Client: The site on enamine deaminase RidA, from Alphaproteobacteria, is mostly helical and mixes charged side chains with aromatic and aliphatic ones. How does a nanobody cover such a surface without paying too much to strip water from its charges?

The target sequence is: MQIERIAYPPDAKGQTPPYSKLVKTAAGLVFVAGQVGMDEGGQPVPGGIEAETHRMFANLKSALAAAGLGLADVVKATVWLTSADDITTFNSIYHDYFGADLPARACVQSGLMGPFKVEIDVIAAAR

The starting nanobody is: EVQLVESGGGLVQAGGSLRLFCAASGFTVSSYSVAWLRQAPGKRREWVATIFRSGNTYYADSVKDRFTISRDNAKNTVSLQMNSLKPEDTAIYFCARLRYFGVITDEDDYPYWGQGTQVTVSS

This is the structural model for those sequences.
């Protein structure tokens, strides 16, 4: 049984975060670390929930690509929003990215560890 | 066969306006997300604006509040109204259709492209 773990590269201080970017199981399930709407410098992109959600999906696609996967392979999503007021805007964008083939989802209101408005993690199915 | 044909390009003075059109055939513009991308000489293509199937629109920061993407379902066209044009807007503008599950800023997620229309903004 093979478990493959893809790490983040070290930061400028030589440190890596205490979690994998992505973990592939032998059974074909792929677990992806939480993604937020951050720029290359680790800050939220300006523009509120709309801009953060679009950037979050770009970051999610990039993370999945490390395993040769894309948004079409996502089967489960967990979403945290800091404000319930953002749900309608988030859902509209979310639906634009996933279309008719929606993953199973949990979406909850919660604080986040940084100044972000939204975070997603996903489970994908590799073939 | 899916086709996208751009028109409306030309020469315009800085501060001016121009409207681009994308005529689609082989698909209904309201059933897919359609975008404008542009390429300046010697540079990579960059995403400009998208209209999603839902009718939602989103814009690159460099054009936000100056450009407006819209579609006409009866004519099966997508258009880009470009106001307050700057010399840095000079580029070939392409209409492209986003694939399902595509990311709007990734040019590899656009399998269908038009031939492009030249926009030149003089100072």
């Amino acid at each position: 049984m093979q478990i493959e773990r893809i790490a983040y590269p070290p930061d400028a201080k030589g440190q890596t975060p205490p979690y994998s970017k992505l973990v592939k199981t032998a059974a074909g399930l792929v677990f992806v670390a939480g993604q937020v709407g951050m720029d290359e410098g680790g800050q939220p992109v300006p523009g509120g929930i709309e801009a953060e959600t679009h950037r979050m999906f770009a970051n999610l696609k990039s993370a999945l690509a490390a395993a040769g996967l894309g948004l079409a392979d996502v089967v489960k999503a967990t979403v945290w929003l800091t404000s319930a007021d953002d749900i309608t805007t988030f859902n509209s964008i979310y639906h634009d990215y996933f279309g008719a083939d929606l993953p199973a989802r949990a979406c909850v209101q919660s604080g986040l560890m940084g100044p972000f408005k939204v975070e997603i993690d996903v489970i994908a199915a590799a073939r | 066969e899916v086709q996208l044909v751009e028109s409306g390009g030309g020469l315009v003075q800085a501060g001016g306006s121009l409207r681009l059109f994308c005529a689609a055939s082989g698909f209904t513009v309201s059933s897919y997300s359609v975008a404008w991308l542009r390429q300046a000489p010697g540079k990579r293509r960059e995403w400009v604006a998208t209209i999603f199937r839902s009718g939602n629109t989103y814009y690159a920061d460099s054009v936000k509040d100056r450009f407006t993407i819209s579609r006409d379902n009866a004519k099966n066209t997508v258009s880009l109204q470009m106001n307050s044009l700057k010399p840095e807007d000079t580029a070939i503008y392409f209409c492209a259709r986003l694939r399902y599950f595509g990311v709007i800023t990734d040019e590899d997620d656009y399998p269908y492209w038009g031939q492009g229309t030249q926009v030149t903004v003089s100072s």

Consultant: It needs to match shape and polarity locally, and the starting design approaches with its CDR2 and CDR3 loops. All structures and outcomes here come from a structural model, so they are plausible predictions that no measurement has verified. Numbering is sequential along each chain, with no antibody scheme. Each variant is compared with the parent sequence, meaning the best design up to that point.

Client: What does S54H+D109Y do?

Consultant: Predicted binding is weaker. In the parent sequence, Ser54 in CDR2 hydrogen-bonds to target Asp96, and Asp109 in CDR3 forms a salt bridge with target Lys61. The variant cannot be placed reliably on the target. Bulky rings may disrupt both polar pairings, but the edits' effects cannot be separated.

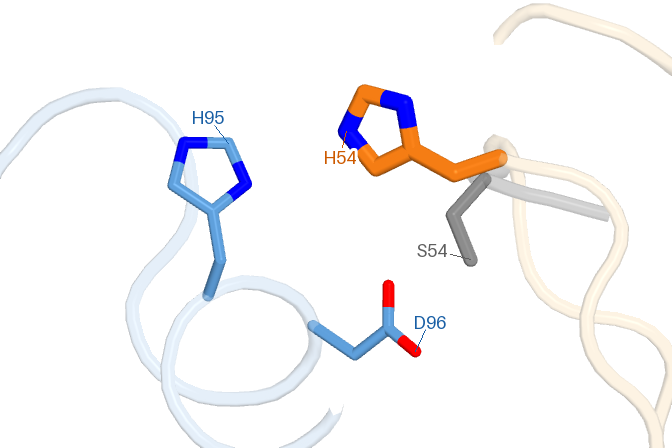
S54H laid onto the parent's pose, with the old side chain gray, the new one orange, and target His95 and Asp96 blue. Only one of the repeated predictions is pictured each time, with dashes for its possible hydrogen bonds; the text follows the consensus of the predictions, so the two can differ.

Client: And F101K, in CDR3?

Consultant: It is predicted to diminish binding. The binder's Phe101 rests against target Leu71, Ala72, Phe98 and Asp101, whereas the lysine variant has no dependable pose. This largely nonpolar patch probably suits a ring better than a flexible cation, even with an aspartate nearby.

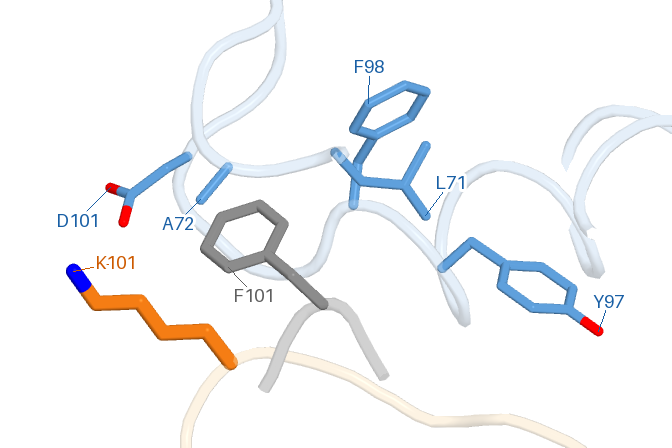
F101K overlaid on the parent's pose, among target Leu71, Ala72, Tyr97, Phe98 and Asp101.

Client: How does P111D fare?

Consultant: It brings a large predicted gain and joins the parent sequence. Neither proline nor aspartate at this CDR3 position keeps steady contact with the target, so contacts do not explain the result. Releasing proline's backbone constraint or adding a charge might help the loop adopt its binding shape.

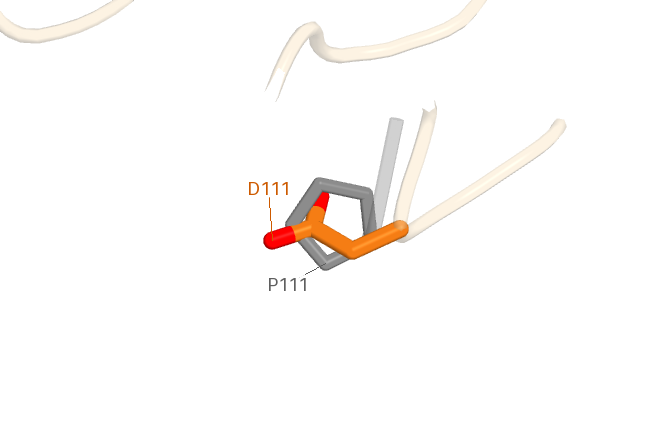
P111D, with no target residue near enough to be drawn.

Client: What about Y58F+F101H?

Consultant: The pair is predicted to weaken binding. In CDR2, Phe58 keeps the tyrosine's contacts with target Glu50 and His54 and adds Ala51. In CDR3, His101 keeps the phenylalanine's neighbors and adds hydrogen bonds to target Asp101 and the backbone of Tyr97. Those bonds may not repay the cost of burying a more polar ring, though the lost tyrosine hydroxyl could also be responsible.

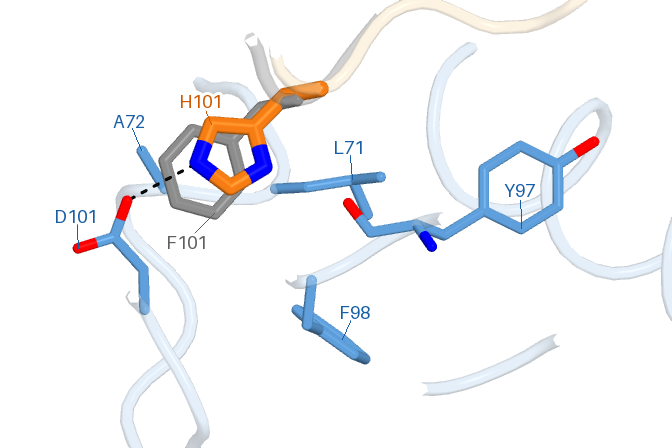
F101H beside target Leu71, Ala72, Tyr97, Phe98 and Asp101.

Client: What happens with R99E+G102R, both in CDR3?

Consultant: The result is a predicted loss. Binder Arg99 sits near the like charge of target Lys61, but Glu99 finds no lasting partner. Binder Gly102 only grazes target Tyr97, while Arg102 leans on Ala72.

The pose also moves. Binder Phe52 gains target Tyr97, and binder Ser54 gains a backbone hydrogen bond with Asp96, but binder Tyr58 loses Glu50, and binder Phe101 trades Ala72 and Phe98 for Lys61. That rearrangement may outweigh any relief of charge repulsion.

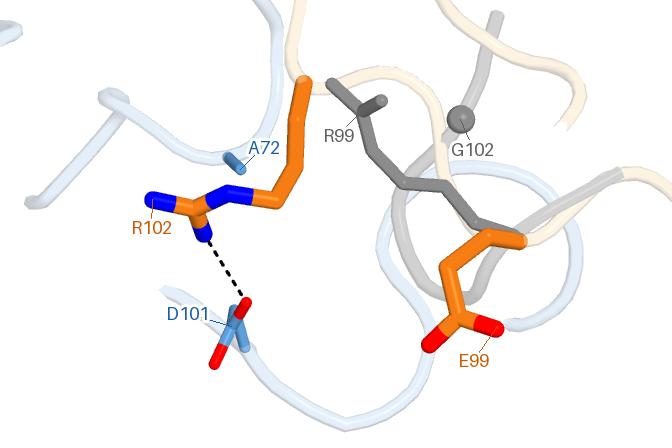
R99E+G102R near target Ala72 and Asp101, with the old binder laid onto the new pose.

Client: How does V103I compare?

Consultant: It is predicted to be deleterious. Val103 in CDR3 nestles among target Ala58, Lys61 and Tyr97. Isoleucine retains them and also reaches Phe57, so the contacts offer no clear cause. Perhaps the space is too snug for an extra carbon.

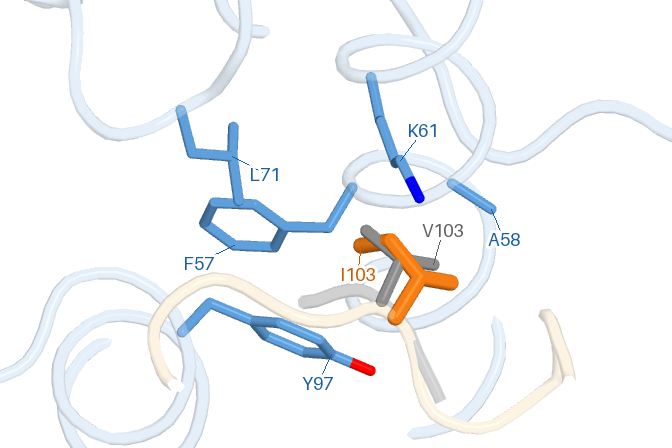
V103I among target Phe57, Ala58, Lys61, Leu71 and Tyr97.

Client: And D109L?

Consultant: Predicted binding is much weaker. Binder Asp109 both lies against target Lys61 and pairs with its charge, and with leucine no convincing pose emerges. Since leucine is roughly similar in size and branching, the missing carboxylate is the likely cause.

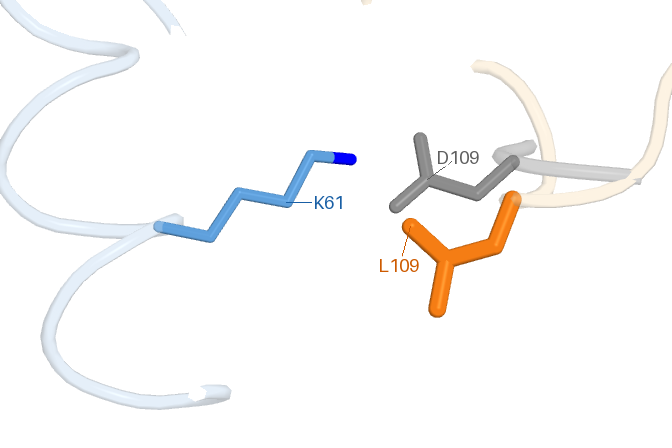
D109L placed on the parent's pose, next to target Lys61.

Client: What is the effect of V103T?

Consultant: It causes a large predicted loss. Valine's seat against target Ala58, Lys61 and Tyr97 gives way to an uncertain placement of the whole binder. Threonine has nearly the same shape but swaps a methyl for a hydroxyl, which suggests that this spot needs nonpolar character as well as fit.

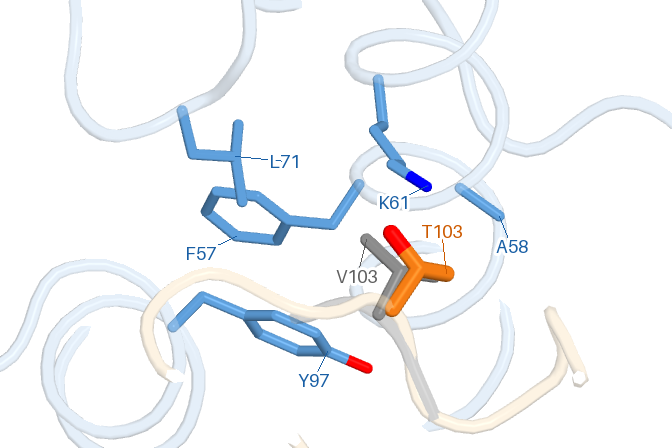
V103T on the parent's pose, with target Phe57, Ala58, Lys61, Leu71 and Tyr97.

Client: What about Y100S+T105L, in CDR3?

Consultant: Together they are predicted to boost binding, and both enter the parent sequence. Binder position 100 has no persistent target contact before or after. Binder Thr105 merely brushes target Ala58, whereas Leu105 lies against His54 and Arg55, and binder Val103 now reaches target Phe57. The added packing is a plausible cause, although neither edit is tested alone.

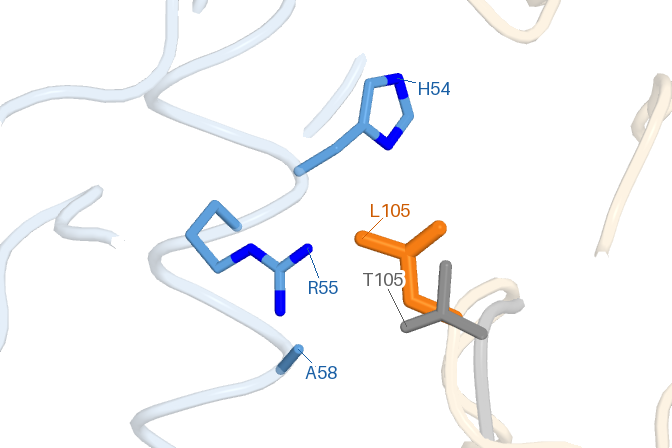
T105L beside target His54, Arg55 and Ala58.

Client: How does F52R, in CDR2, turn out?

Consultant: It is predicted to weaken binding greatly. Binder Phe52 sits against target His54 and Asp96, and the arginine variant finds no reliable pose. Arginine could in principle pair with that aspartate, but the flat, nonpolar ring seems to matter more.

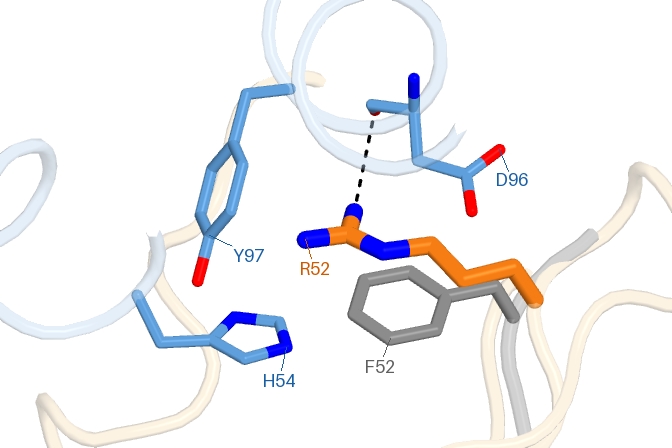
F52R with target His54, Asp96 and Tyr97.

Client: And V103E+D109Y?

Consultant: That combination is predicted to be strongly deleterious. Binder Val103 fits among target Phe57, Ala58, Lys61 and Tyr97, and binder Asp109 pairs with that same lysine. The variant's placement is unresolved. Burying a charge and removing a salt bridge could each do harm, and the new glutamate apparently cannot stand in for the aspartate.

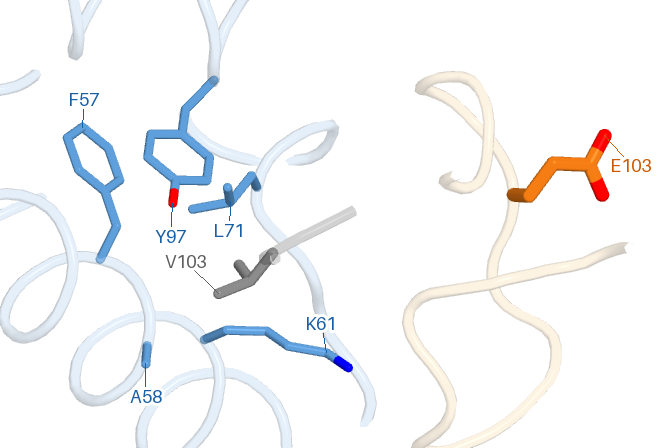
V103E superimposed on the parent's pose, amid target Phe57, Ala58, Lys61, Leu71 and Tyr97.

Client: What does L105Y do?

Consultant: Predicted binding is stronger, and the parent sequence takes on Tyr105. It keeps leucine's contacts with target His54 and Arg55 and extends to Ala58. A broad ring probably covers more of this helix face, and aromatic rings generally sit well against histidine and arginine.

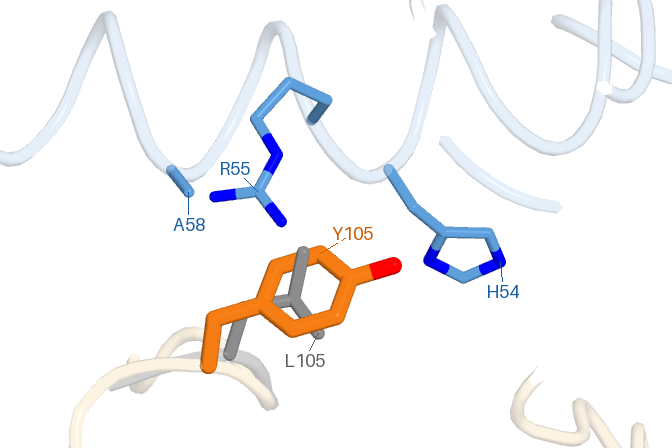
L105Y alongside target His54, Arg55 and Ala58.

Client: How about F52I?

Consultant: The predicted loss is large. In this parent sequence, Phe52 touches target His54, Asp96 and Tyr97, while isoleucine leaves the binder without a well-defined pose. Taken with the arginine variant, this suggests that hydrophobicity alone is insufficient and that the ring's shape and reach count.

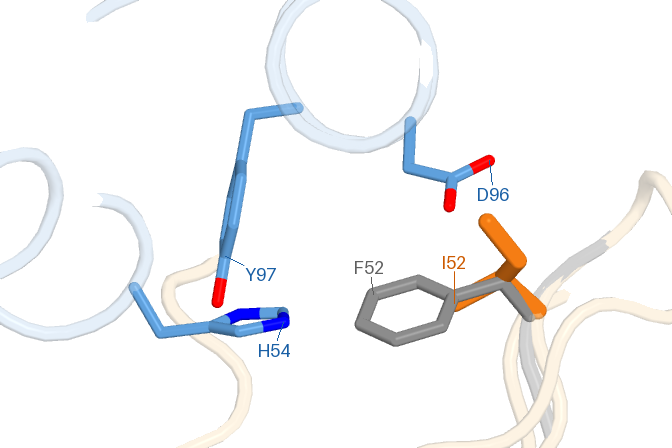
F52I laid over the parent's pose, near target His54, Asp96 and Tyr97.

Client: What comes of S54L+T57V, in CDR2?

Consultant: They are predicted to diminish binding sharply. Binder Leu54 rests on target His95 and gives up serine's hydrogen bond to Asp96. Binder position 57 only skims target Glu50, as threonine or valine. The lost hydrogen bond is the more visible explanation, but a contribution from T57V cannot be excluded.

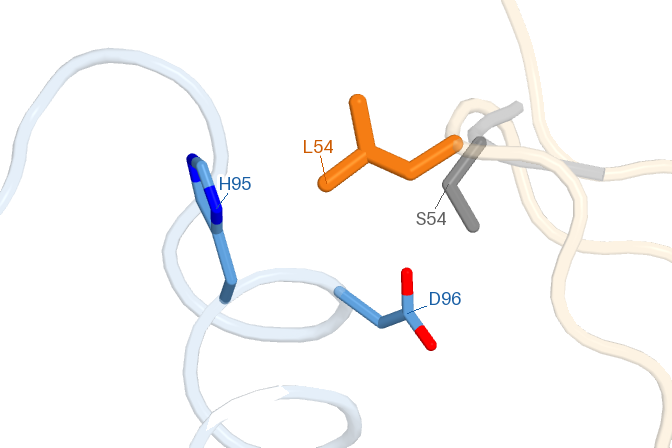
S54L next to target His95 and Asp96.

Client: And Y58N?

Consultant: Predicted binding is far weaker. Binder Tyr58 lies across target Glu50 and His54, and with asparagine there is no trustworthy pose to inspect. A short amide probably cannot supply the surface that the ring offers this helix.

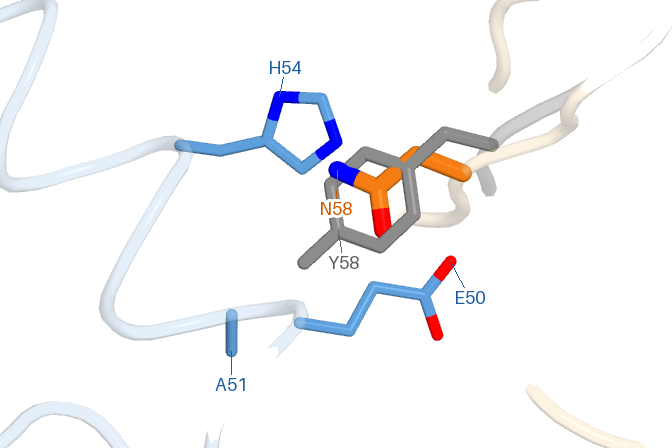
Y58N with target Glu50, Ala51 and His54.

Client: How does I104M+Y105D fare in CDR3?

Consultant: It gives a large predicted loss. Binder Met104 contacts target His54, as isoleucine does. Binder Asp105, however, exchanges tyrosine's spread over target His54, Arg55 and Ala58 for a glancing touch on Arg55, with no salt bridge. Reduced coverage is a likely reason, though methionine's flexibility may also cost something.

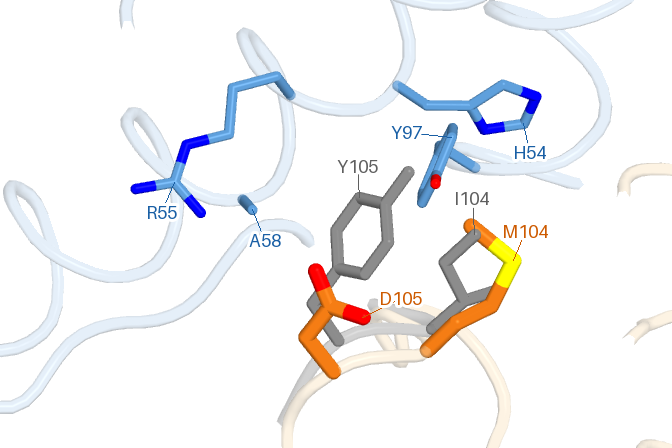
I104M+Y105D beside target His54, Arg55, Ala58 and Tyr97.

Client: What about V103S?

Consultant: It is predicted to weaken binding. Of valine's target neighbors, serine keeps Ala58 and loses Phe57, Lys61 and Tyr97, and binder Ile104 also comes off target His54. Serine seems too small and polar to fill the space. The contacts do not explain why the loss is milder than with threonine, and the parent sequences differ.

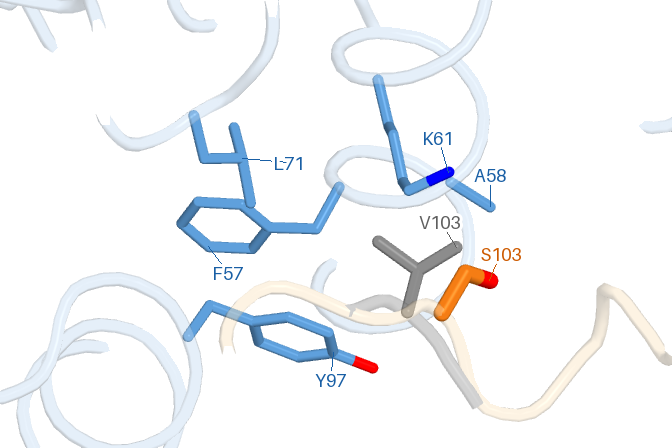
V103S amid target Phe57, Ala58, Lys61, Leu71 and Tyr97.

Client: What happens with D106R?

Consultant: That edit is predicted to be deleterious. Asp106 in CDR3 forms a salt bridge with target Lys61, whereas arginine only brushes Lys61 and Ser62. Binder Phe101 gains a backbone hydrogen bond with the lysine, which apparently does not compensate for replacing an opposite charge with a like one.

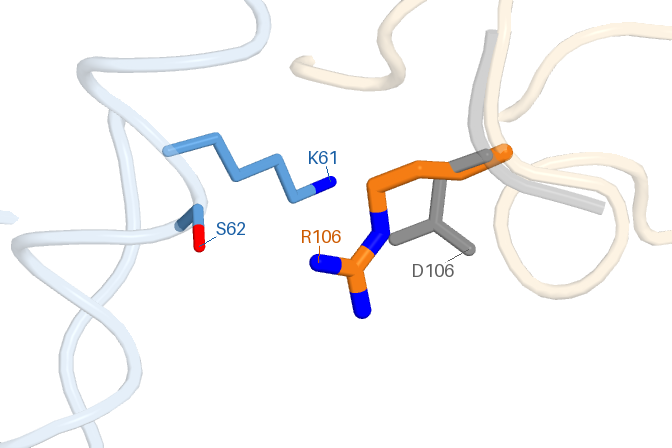
D106R near target Lys61 and Ser62.

Client: Which design ranks highest overall?

Consultant: It is the one carrying Y100S+T105Y+P111D relative to the start. Its predicted binding is much stronger than the starting design's, and its interface is modelled with confidence.

Its sequence is: EVQLVESGGGLVQAGGSLRLFCAASGFTVSSYSVAWLRQAPGKRREWVATIFRSGNTYYADSVKDRFTISRDNAKNTVSLQMNSLKPEDTAIYFCARLRSFGVIYDEDDYDYWGQGTQVTVSS

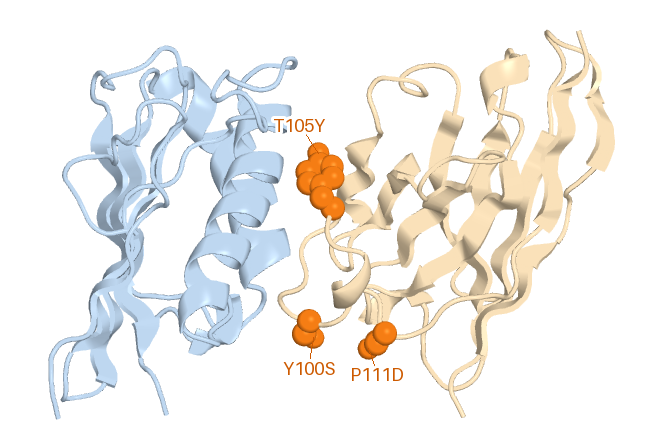
The whole final complex, with the target pale blue, the binder pale orange, and side chains that differ from the start as orange spheres.

Client: So what does this target want from a binder?

Consultant: The predictions favor aromatic packing around a small nonpolar anchor, supported by specific polar pairs. On the binder, Phe52, Tyr58 and Tyr105 supply rings around target His54, which Ile104 also touches. Binder Phe101 covers the patch at target Leu71, Ala72 and Phe98. At binder position 103, facing target Phe57, Ala58, Lys61 and Tyr97, valine is preferred to both larger and more polar replacements.

For polar contacts, the predictions favor aspartates at binder positions 106 and 109 to meet target Lys61, and a small hydrogen-bond donor, Ser54, for target Asp96. Binder Asn56 bonds to target Ser92 and Asp96, although no variant tests it. Aspartate is also strongly favored over proline at binder position 111, despite making no steady contact.

They argue against removing the interface rings, putting polar groups into the nonpolar spots, or stripping negative charge from around target Lys61. Extra contacts alone are a poor guide, since several variants add them and still show weaker predicted binding.